The target was a DUF4174 domain-containing protein from Allomuricauda, possibly one domain of it: MKRFPVLMIFMFMLTSHAQEGMLKYRWKKRLVVLVSKDFNDSIPKVQLDLLDQEKERMKDRDMLVLRTSAKSEALGEFSISNNFEGVLLIGKDGGIKARYPFIVEPSKLFEIVDGMPMRKAEMRRKKGN

The starting design was a 65-residue helical minibinder: LSPAQQRAAAKLSPSERAAYELISAFQLGEEITPERKERVLAAFDRDSKNKQMVREFRAYLDGKF

Here is the predicted structure of the unmutated complex.
Amino acid sequence: MKRFPVLMIFMFMLTSHAQEGMLKYRWKKRLVVLVSKDFNDSIPKVQLDLLDQEKERMKDRDMLVLRTSAKSEALGEFSISNNFEGVLLIGKDGGIKARYPFIVEPSKLFEIVDGMPMRKAEMRRKKGN
Amino acid sequence: LSPAQQRAAAKLSPSERAAYELISAFQLGEEITPERKERVLAAFDRDSKNKQMVREFRAYLDGKF
């Protein structure tokens, strides 16, 4: 029994270090994760540009854009293919809410977020009604 | 397309732009003819250096995503 606590602490430290890039956003931010092997390609660049033009709407929904590759350790827990190219919408609970190829319209992501119970509750608190 | 979308699309090759416009139309609920889909995807596949992205596009349009 005493060996379990030591092993858990050691494994927790290792996995926490590998996952810190996304875990710090749990219960604070929704993540729009762009997954590509080359962000110098025109398609991922256009996706970034579209999201940048909507940063006020993103901020209003606590949405943050992150860039990564399919081989990133941060994606290992989501069972994403090693060669996936596209966009993941991750909720504040850390779950994948939607998956798209490049290019997804930001309004499509906002539609999904606005349908979430947590988002509806946030909007009620902000309006004060 | 919005002005921001038009500016972004101007950075694409012709086949990439056609693919973007097709995906955008699909996401807005527009009906996409099989002929347009195959024409656009064939041109995108011919020109693309990233064949995985083309496969993801096709899978999405086929309802497999």
């Amino acid at each position: 029994m005493k060996r379990f606590p030591v092993l858990m602490i050691f494994m927790f430290m290792l996995t926490s270090h590998a996952q810190e890039g996304m875990l710090k956003y749990r219960w604070k931010k929704r993540l729009v994760v762009l997954v590509s092997k080359d962000f110098n390609d025109s398609i991922p660049k256009v996706q970034l540009d579209l999201l940048d033009q909507e940063k006020e709407r993103m901020k209003d929904r606590d949405m943050l854009v992150l860039r990564t590759s399919a081989k990133s350790e941060a994606l290992g827990e989501f069972s994403i293919s090693n060669n996936f190219e596209g966009v993941l919408l991750i909720g504040k609970d850390g779950g994948i809410k939607a998956r798209y190829p490049f290019i997804v319209e930001p309004s499509k992501l906002f539609e999904i977020v606005d349908g979430m119970p947590m988002r509806k509750a946030e909007m009620r608190r902000k309006k004060g009604n | 397309l919005s002005p921001a979308q038009q500016r972004a699309a101007a950075k694409l090759s012709p086949s990439e732009r056609a693919a973007y416009e097709l995906i955008s139309a699909f996401q807005l609920g527009e009906e996409i003819t099989p002929e347009r889909k195959e024409r656009v995807l064939a041109a995108f596949d011919r020109d693309s250096k990233n064949k995985q992205m083309v496969r993801e596009f096709r899978a999405y349009l086929d309802g497999k995503f």

The site on the target combined hydrophobic helix residues (Ile43, Val46, Leu50) with a mostly loop stretch from Tyr100 to Glu105. Asp49 and the Asn83–Glu85 loop offered polar partners. All structures and binding outcomes here were computed, not measured.

## Tyr20→Leu

Next to the running best, still the starting design, the Tyr20→Leu mutant was predicted to bind far worse. Tyr20, on binder helix 2, had rested against target Leu50 and Ile103 and hydrogen-bonded to Glu105. Leucine is shorter and lacks the hydroxyl, which may explain why no reliable complex emerged.

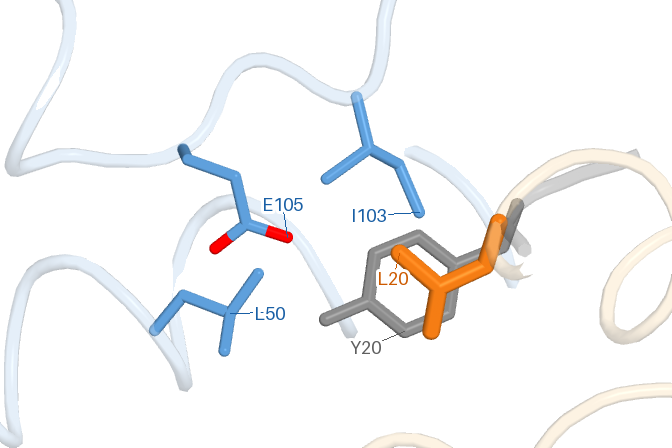
Tyr20→Leu laid onto the earlier pose, with the old side chain gray, the new one orange, and target Leu50, Ile103 and Glu105 blue. In every panel, a dashed line is a polar contact in that particular model; only those that persist from model to model count as bonds in the text.

## Gln27→Glu and Gln52→Met

With Gln27→Glu and Gln52→Met swapped in, the design became a far weaker binder in the prediction, with no convincing placement. Gln27, on helix 2, had hydrogen-bonded to the backbone of target Glu105, and Gln52, on helix 4, to target Asn83. Glutamate would bring like charges together and methionine is a poor hydrogen-bonding partner, so either could have been responsible.

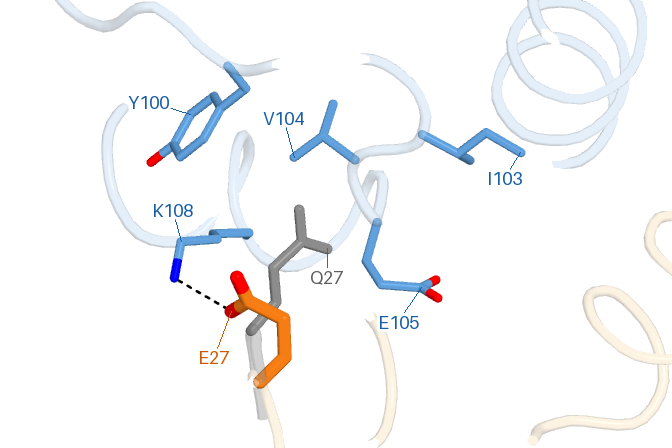
Gln27→Glu with target Ile103, Val104, Glu105 and Lys108.

## Ala8→Asp and Met53→Glu

The computed outcome for Ala8→Asp with Met53→Glu was a large loss against the running best. Ala8, on helix 1, had touched target Leu50, and Met53, on helix 4, target Ile43. The mutant could not be positioned reliably. Both substitutions put acids at hydrophobic contacts near the target's own acids, Asp49 and Glu85, a plausible source of trouble.

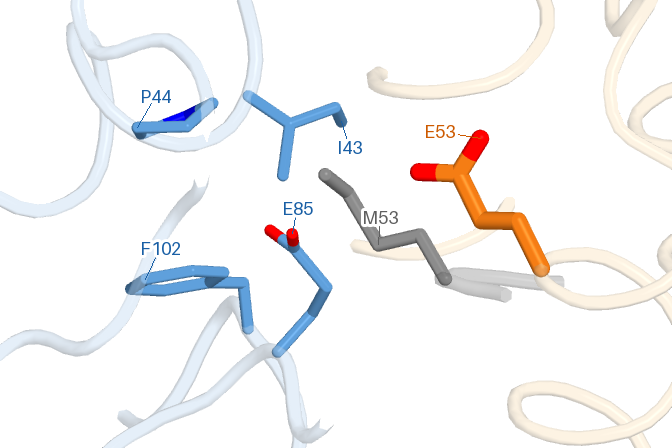
Met53→Glu laid onto the earlier pose, with target Ile43, Glu85 and Phe102.

## Ser24→Arg and Glu56→Asp

Ser24→Arg and Glu56→Asp together reinforced the predicted interaction, and this mutant became the running best. On helix 2, serine's hydrogen bond to target Glu105 gave way to an arginine that lay along the glutamate and formed a salt bridge. On helix 4, the shorter Asp56 left target Phe84 and only grazed Glu85. The charge pair is an appealing explanation, but neither substitution was tested alone.

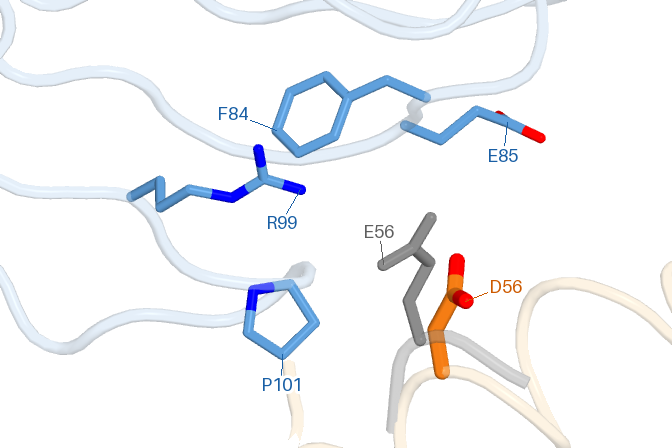
Glu56→Asp with target Phe84, Glu85, Arg99 and Pro101.

## Gln5→Ile and Met53→Leu

Gln5→Ile with Met53→Leu was expected to leave the design far less able to bind. Isoleucine, on helix 1, could not keep Gln5's hydrogen bond to target Glu105, and binder Gln27 lost its bond to that residue's backbone. Leu53 kept target Ile43 and added Phe102, so the missing hydrogen bonds seem the likelier cause, though the pairing leaves this open.

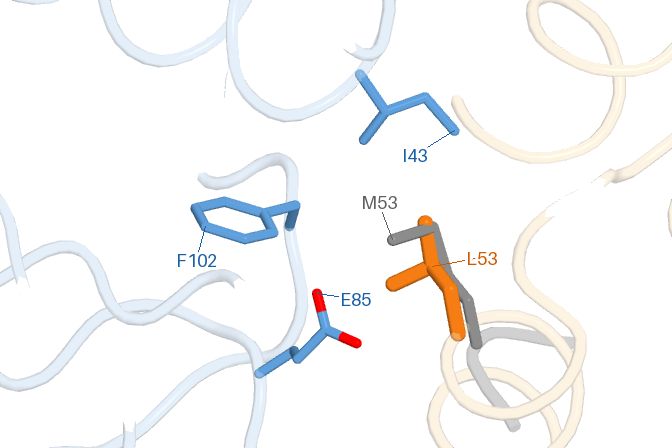
Met53→Leu with target Ile43, Glu85 and Phe102.

## Leu12→Phe

Against the running best, the Leu12→Phe mutant was modelled as binding far worse. Leu12, in the loop after helix 1, had sat against target Ser42, Ile43 and Val46. Phenylalanine kept those neighbours and reached Ile103 too, while binder Ala4 met target Gln53. These contacts do not explain the loss.

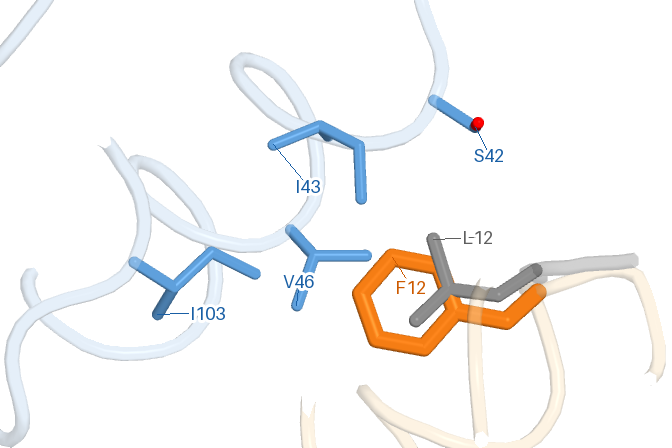
Leu12→Phe with target Ser42, Ile43, Val46 and Ile103.

## Tyr20→Leu with Arg24 and Asp56 present

Putting Tyr20→Leu into the running best gave a far weaker predicted binder, again without a trustworthy pose. The tyrosine had still been contacting target Ile103 and hydrogen-bonding to Glu105. Binder Arg24's grip on the same glutamate apparently could not compensate for its removal.

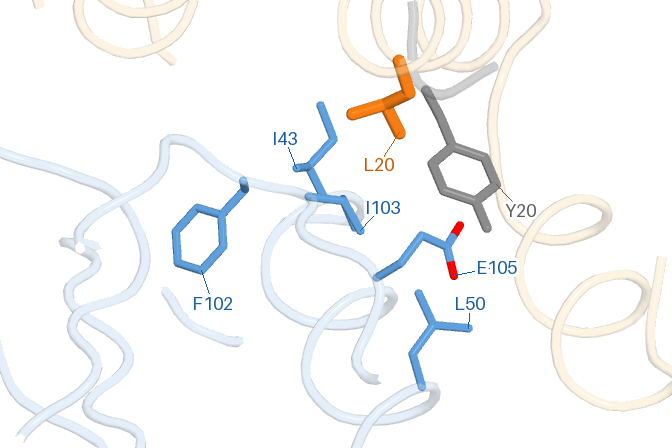
Tyr20→Leu with target Leu50, Phe102, Ile103 and Glu105.

## Met53→Arg

For Met53→Arg, the predicted outcome was a large gain, and it was carried forward. Arginine kept methionine's contact with target Ile43, extended to Glu85 and hydrogen-bonded to the backbone of Pro101. Its aliphatic stem and positive tip probably suit a spot where hydrophobic surface meets an acid and an available carbonyl. Elsewhere, binder Leu12 reached target Ile103 and binder Ala19 reached target Phe102, although the binder's Gln27 lost a backbone hydrogen bond and its Phe57 left target Pro101.

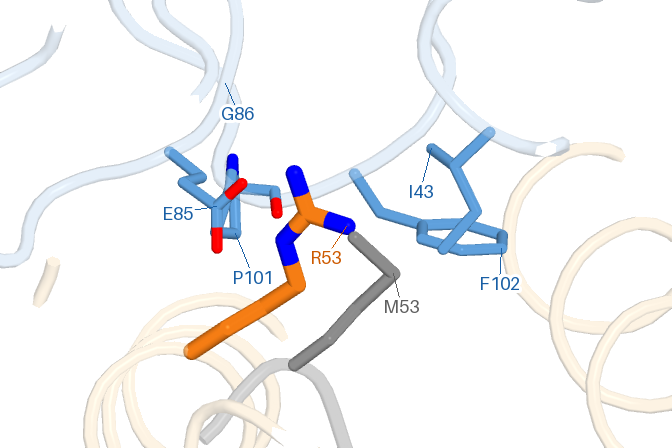
Met53→Arg with target Ile43, Glu85, Pro101 and Phe102.

## Leu12→Gln

Leu12→Gln undermined the modelled interaction. Where leucine had nestled against target Ser42, Val46 and Ile103, glutamine merely brushed Ile43. The binder shifted, breaking its Gln5 hydrogen bond to target Glu105 and its Lys11 salt bridge to target Asp49. A polar amide presumably seats poorly on this largely hydrophobic patch.

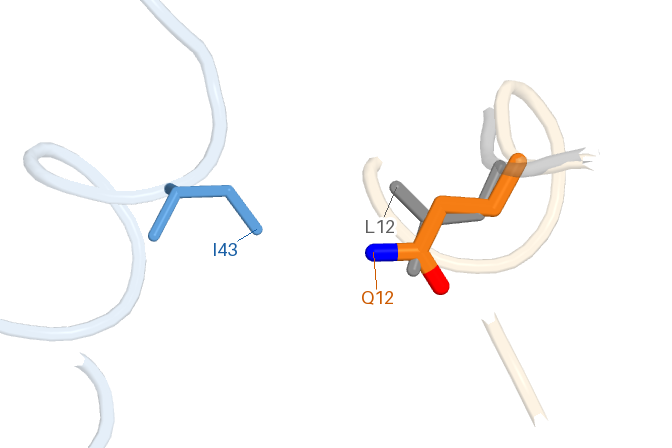
Leu12→Gln with target Ile43, the old binder laid onto the new pose.

## Leu12→Phe with Arg53 present

Leu12→Phe was now predicted to leave the design better able to bind, and it joined the running best. The ring kept leucine's contacts and added target Ile43 and Phe102. Binder Tyr20 also reached Phe102, and binder Gln27 regained its hydrogen bond to the backbone of target Ile103, though the Arg24 salt bridge was lost. Only Arg53 distinguished this mutant from the earlier Phe12 one, so the arginine may have seated the binder where the ring could reach target Phe102.

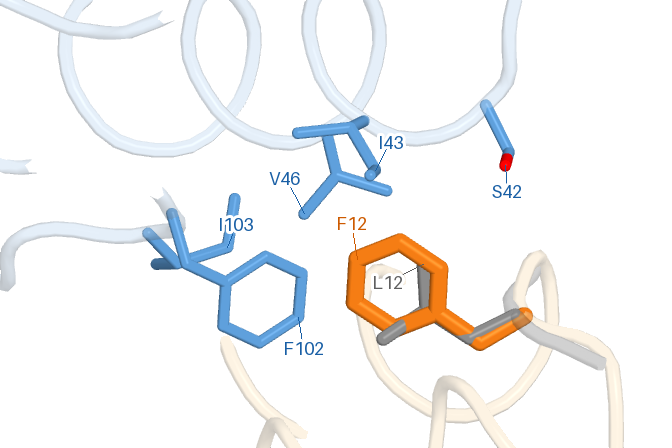
Leu12→Phe with target Ser42, Ile43, Val46, Phe102 and Ile103.

## Ala8→Val and Tyr60→Met

Compared with the running best, the mutant carrying Ala8→Val and Tyr60→Met was computed to bind worse. Val8 added target Asp49 to alanine's contacts with Val46 and Leu50, while binder Ala4 left target Gln53. Met60, on helix 4, touched target Tyr100 and Pro101 as tyrosine had, and the Arg24 salt bridge returned. Crowding at helix 1 or loss of the flat ring could be responsible, but the contacts do not settle it.

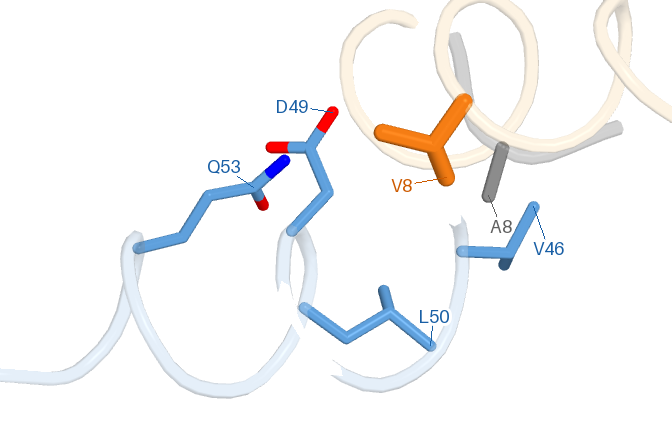
Ala8→Val with target Val46, Asp49, Leu50 and Gln53.

## Phe12→Ile and Asn50→Val

With Phe12→Ile and Asn50→Val, the design ended up a far weaker predicted binder, and its placement was uncertain. Isoleucine probably could not span the patch that Phe12 had covered. Valine, in the loop before helix 4, could not reproduce Asn50's hydrogen bonds to target Glu85 and the Asn83 backbone. Their separate effects are unknown.

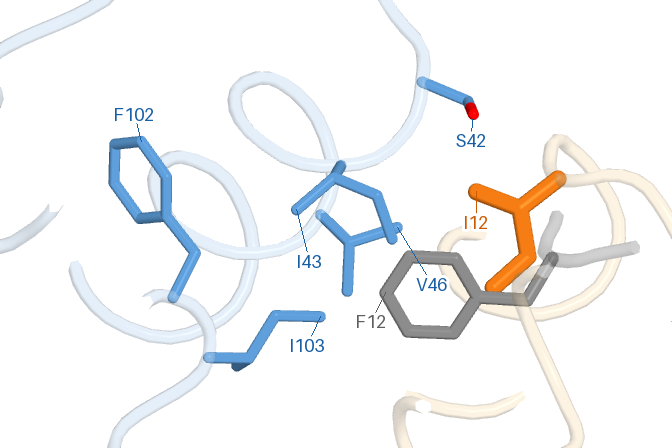
Phe12→Ile with target Ser42, Ile43, Val46, Phe102 and Ile103.

## Phe44→Trp

The predicted result for Phe44→Trp was a wash, so phenylalanine stayed. On helix 3, the larger ring kept target Phe102 but lost Ile43. The binder's Lys11 salt bridge and some Tyr20 packing disappeared, while its Ala4 and Phe65 gained target Leu50 and Tyr100, respectively. These changes may have roughly cancelled.

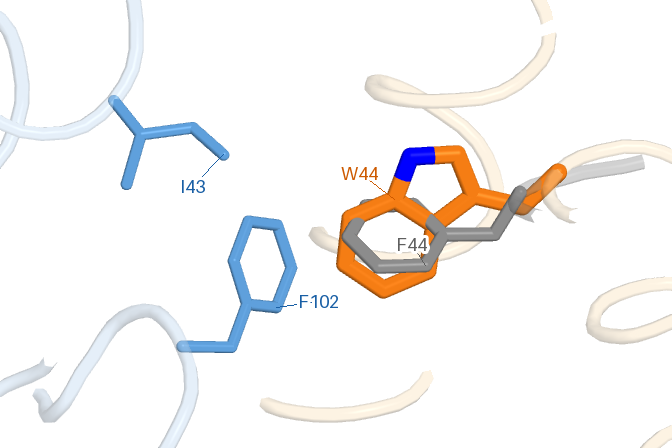
Phe44→Trp with target Ile43 and Phe102.

## Tyr20→Ile

Tyr20→Ile severely undermined the computed interaction. Tyrosine had spanned target Leu50, Phe102, Ile103 and Glu105, hydrogen-bonding to the glutamate, whereas isoleucine reached only Ile43 and Ile103. The binder's Gln5 hydrogen bond and Lys11 salt bridge also went, although its Arg24 paired with target Glu105 again. As with leucine, hydrophobicity alone seemed unable to replace a ring tipped with a hydroxyl.

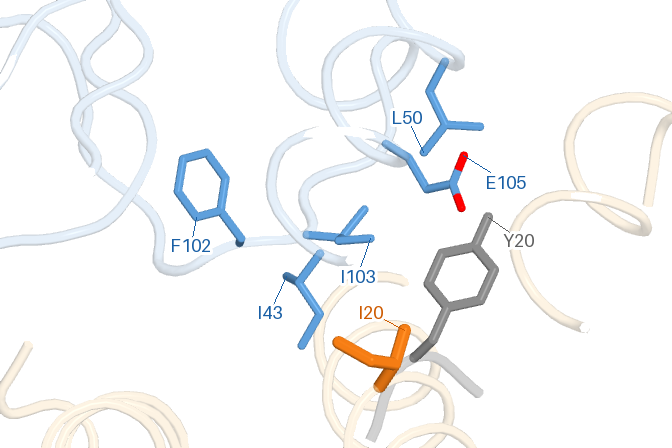
Tyr20→Ile with target Ile43, Leu50, Phe102, Ile103 and Glu105.

## Ile23→Ala and Arg53→Met

Ile23→Ala with Arg53→Met was expected to leave the design much less able to bind. Alanine, on helix 2, no longer reached target Phe102. Methionine kept target Ile43 but gave up the arginine's salt bridge to Glu85 and hydrogen bond to the Pro101 backbone. The binder's Phe12, Ala19 and Tyr20 all left target Phe102. This fits the earlier gain from Arg53, though Ala23 may have contributed.

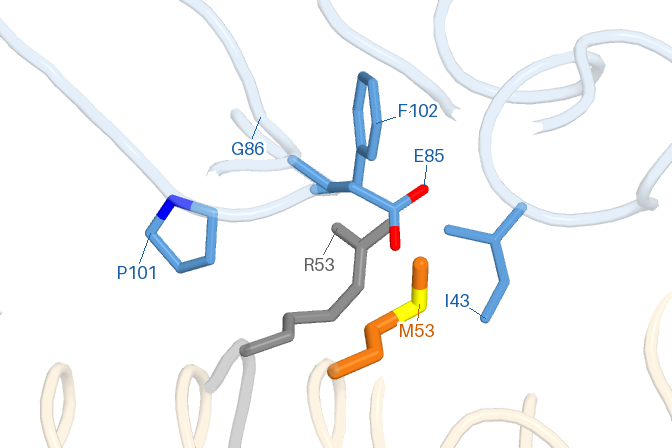
Arg53→Met with target Ile43, Glu85, Pro101 and Phe102.

## Ala19→Pro

Beside the running best, the Ala19→Pro mutant was predicted to bind worse. Proline still touched target Phe102, but binder Tyr20 lost packing against target Leu50 and Glu105, and binder Ala8 left target Val46. Lacking a backbone NH, proline may have distorted helix 2 right beside the tyrosine.

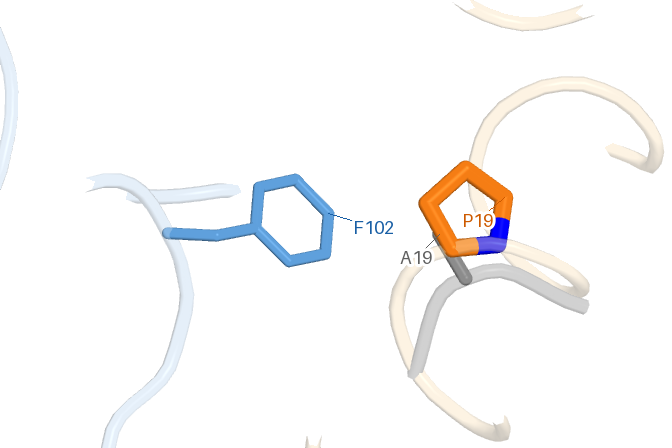
Ala19→Pro with target Phe102.

## What the target wants

The best design overall carried Leu12→Phe, Ser24→Arg, Met53→Arg and Glu56→Asp. It had a confidently modelled interface and was predicted to bind far better than the start.

Its sequence was: LSPAQQRAAAKFSPSERAAYELIRAFQLGEEITPERKERVLAAFDRDSKNKQRVRDFRAYLDGKF

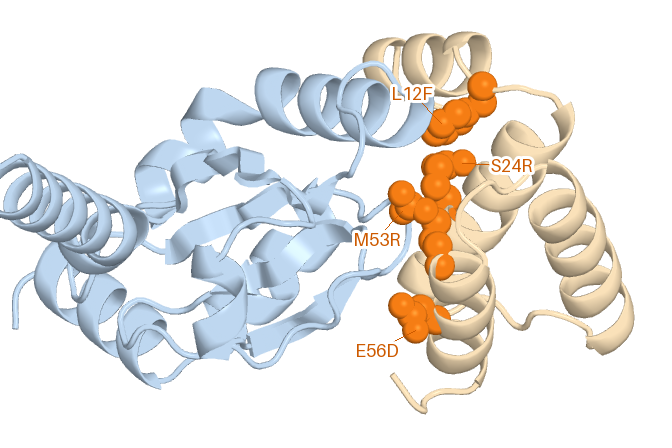
The final complex, with the target pale blue, the binder pale orange and side chains that differ from the start as orange spheres.

The predictions favor a hydrophobic center over target Ile43, Val46, Phe102 and Ile103, tied down by polar contacts to target Glu85, Glu105 and the Pro101–Glu105 backbone. The clearest binder preferences are tyrosine at 20, for its ring and hydroxyl, arginine at 53, for its reach and positive tip, and phenylalanine at 12, but only once Arg53 is present. Position 44 accepts either phenylalanine or tryptophan.

Paired substitutions give weaker support for keeping hydrogen-bonding amides at binder positions 5, 27, 50 and 52, alanine at 8, isoleucine at 23, tyrosine at 60, and Arg24 together with Asp56. The predictions argue against aliphatic replacements for Tyr20, glutamine at 12, proline at 19 and, more tentatively, acids at 8, 27 or 53, near the target's own negative charges.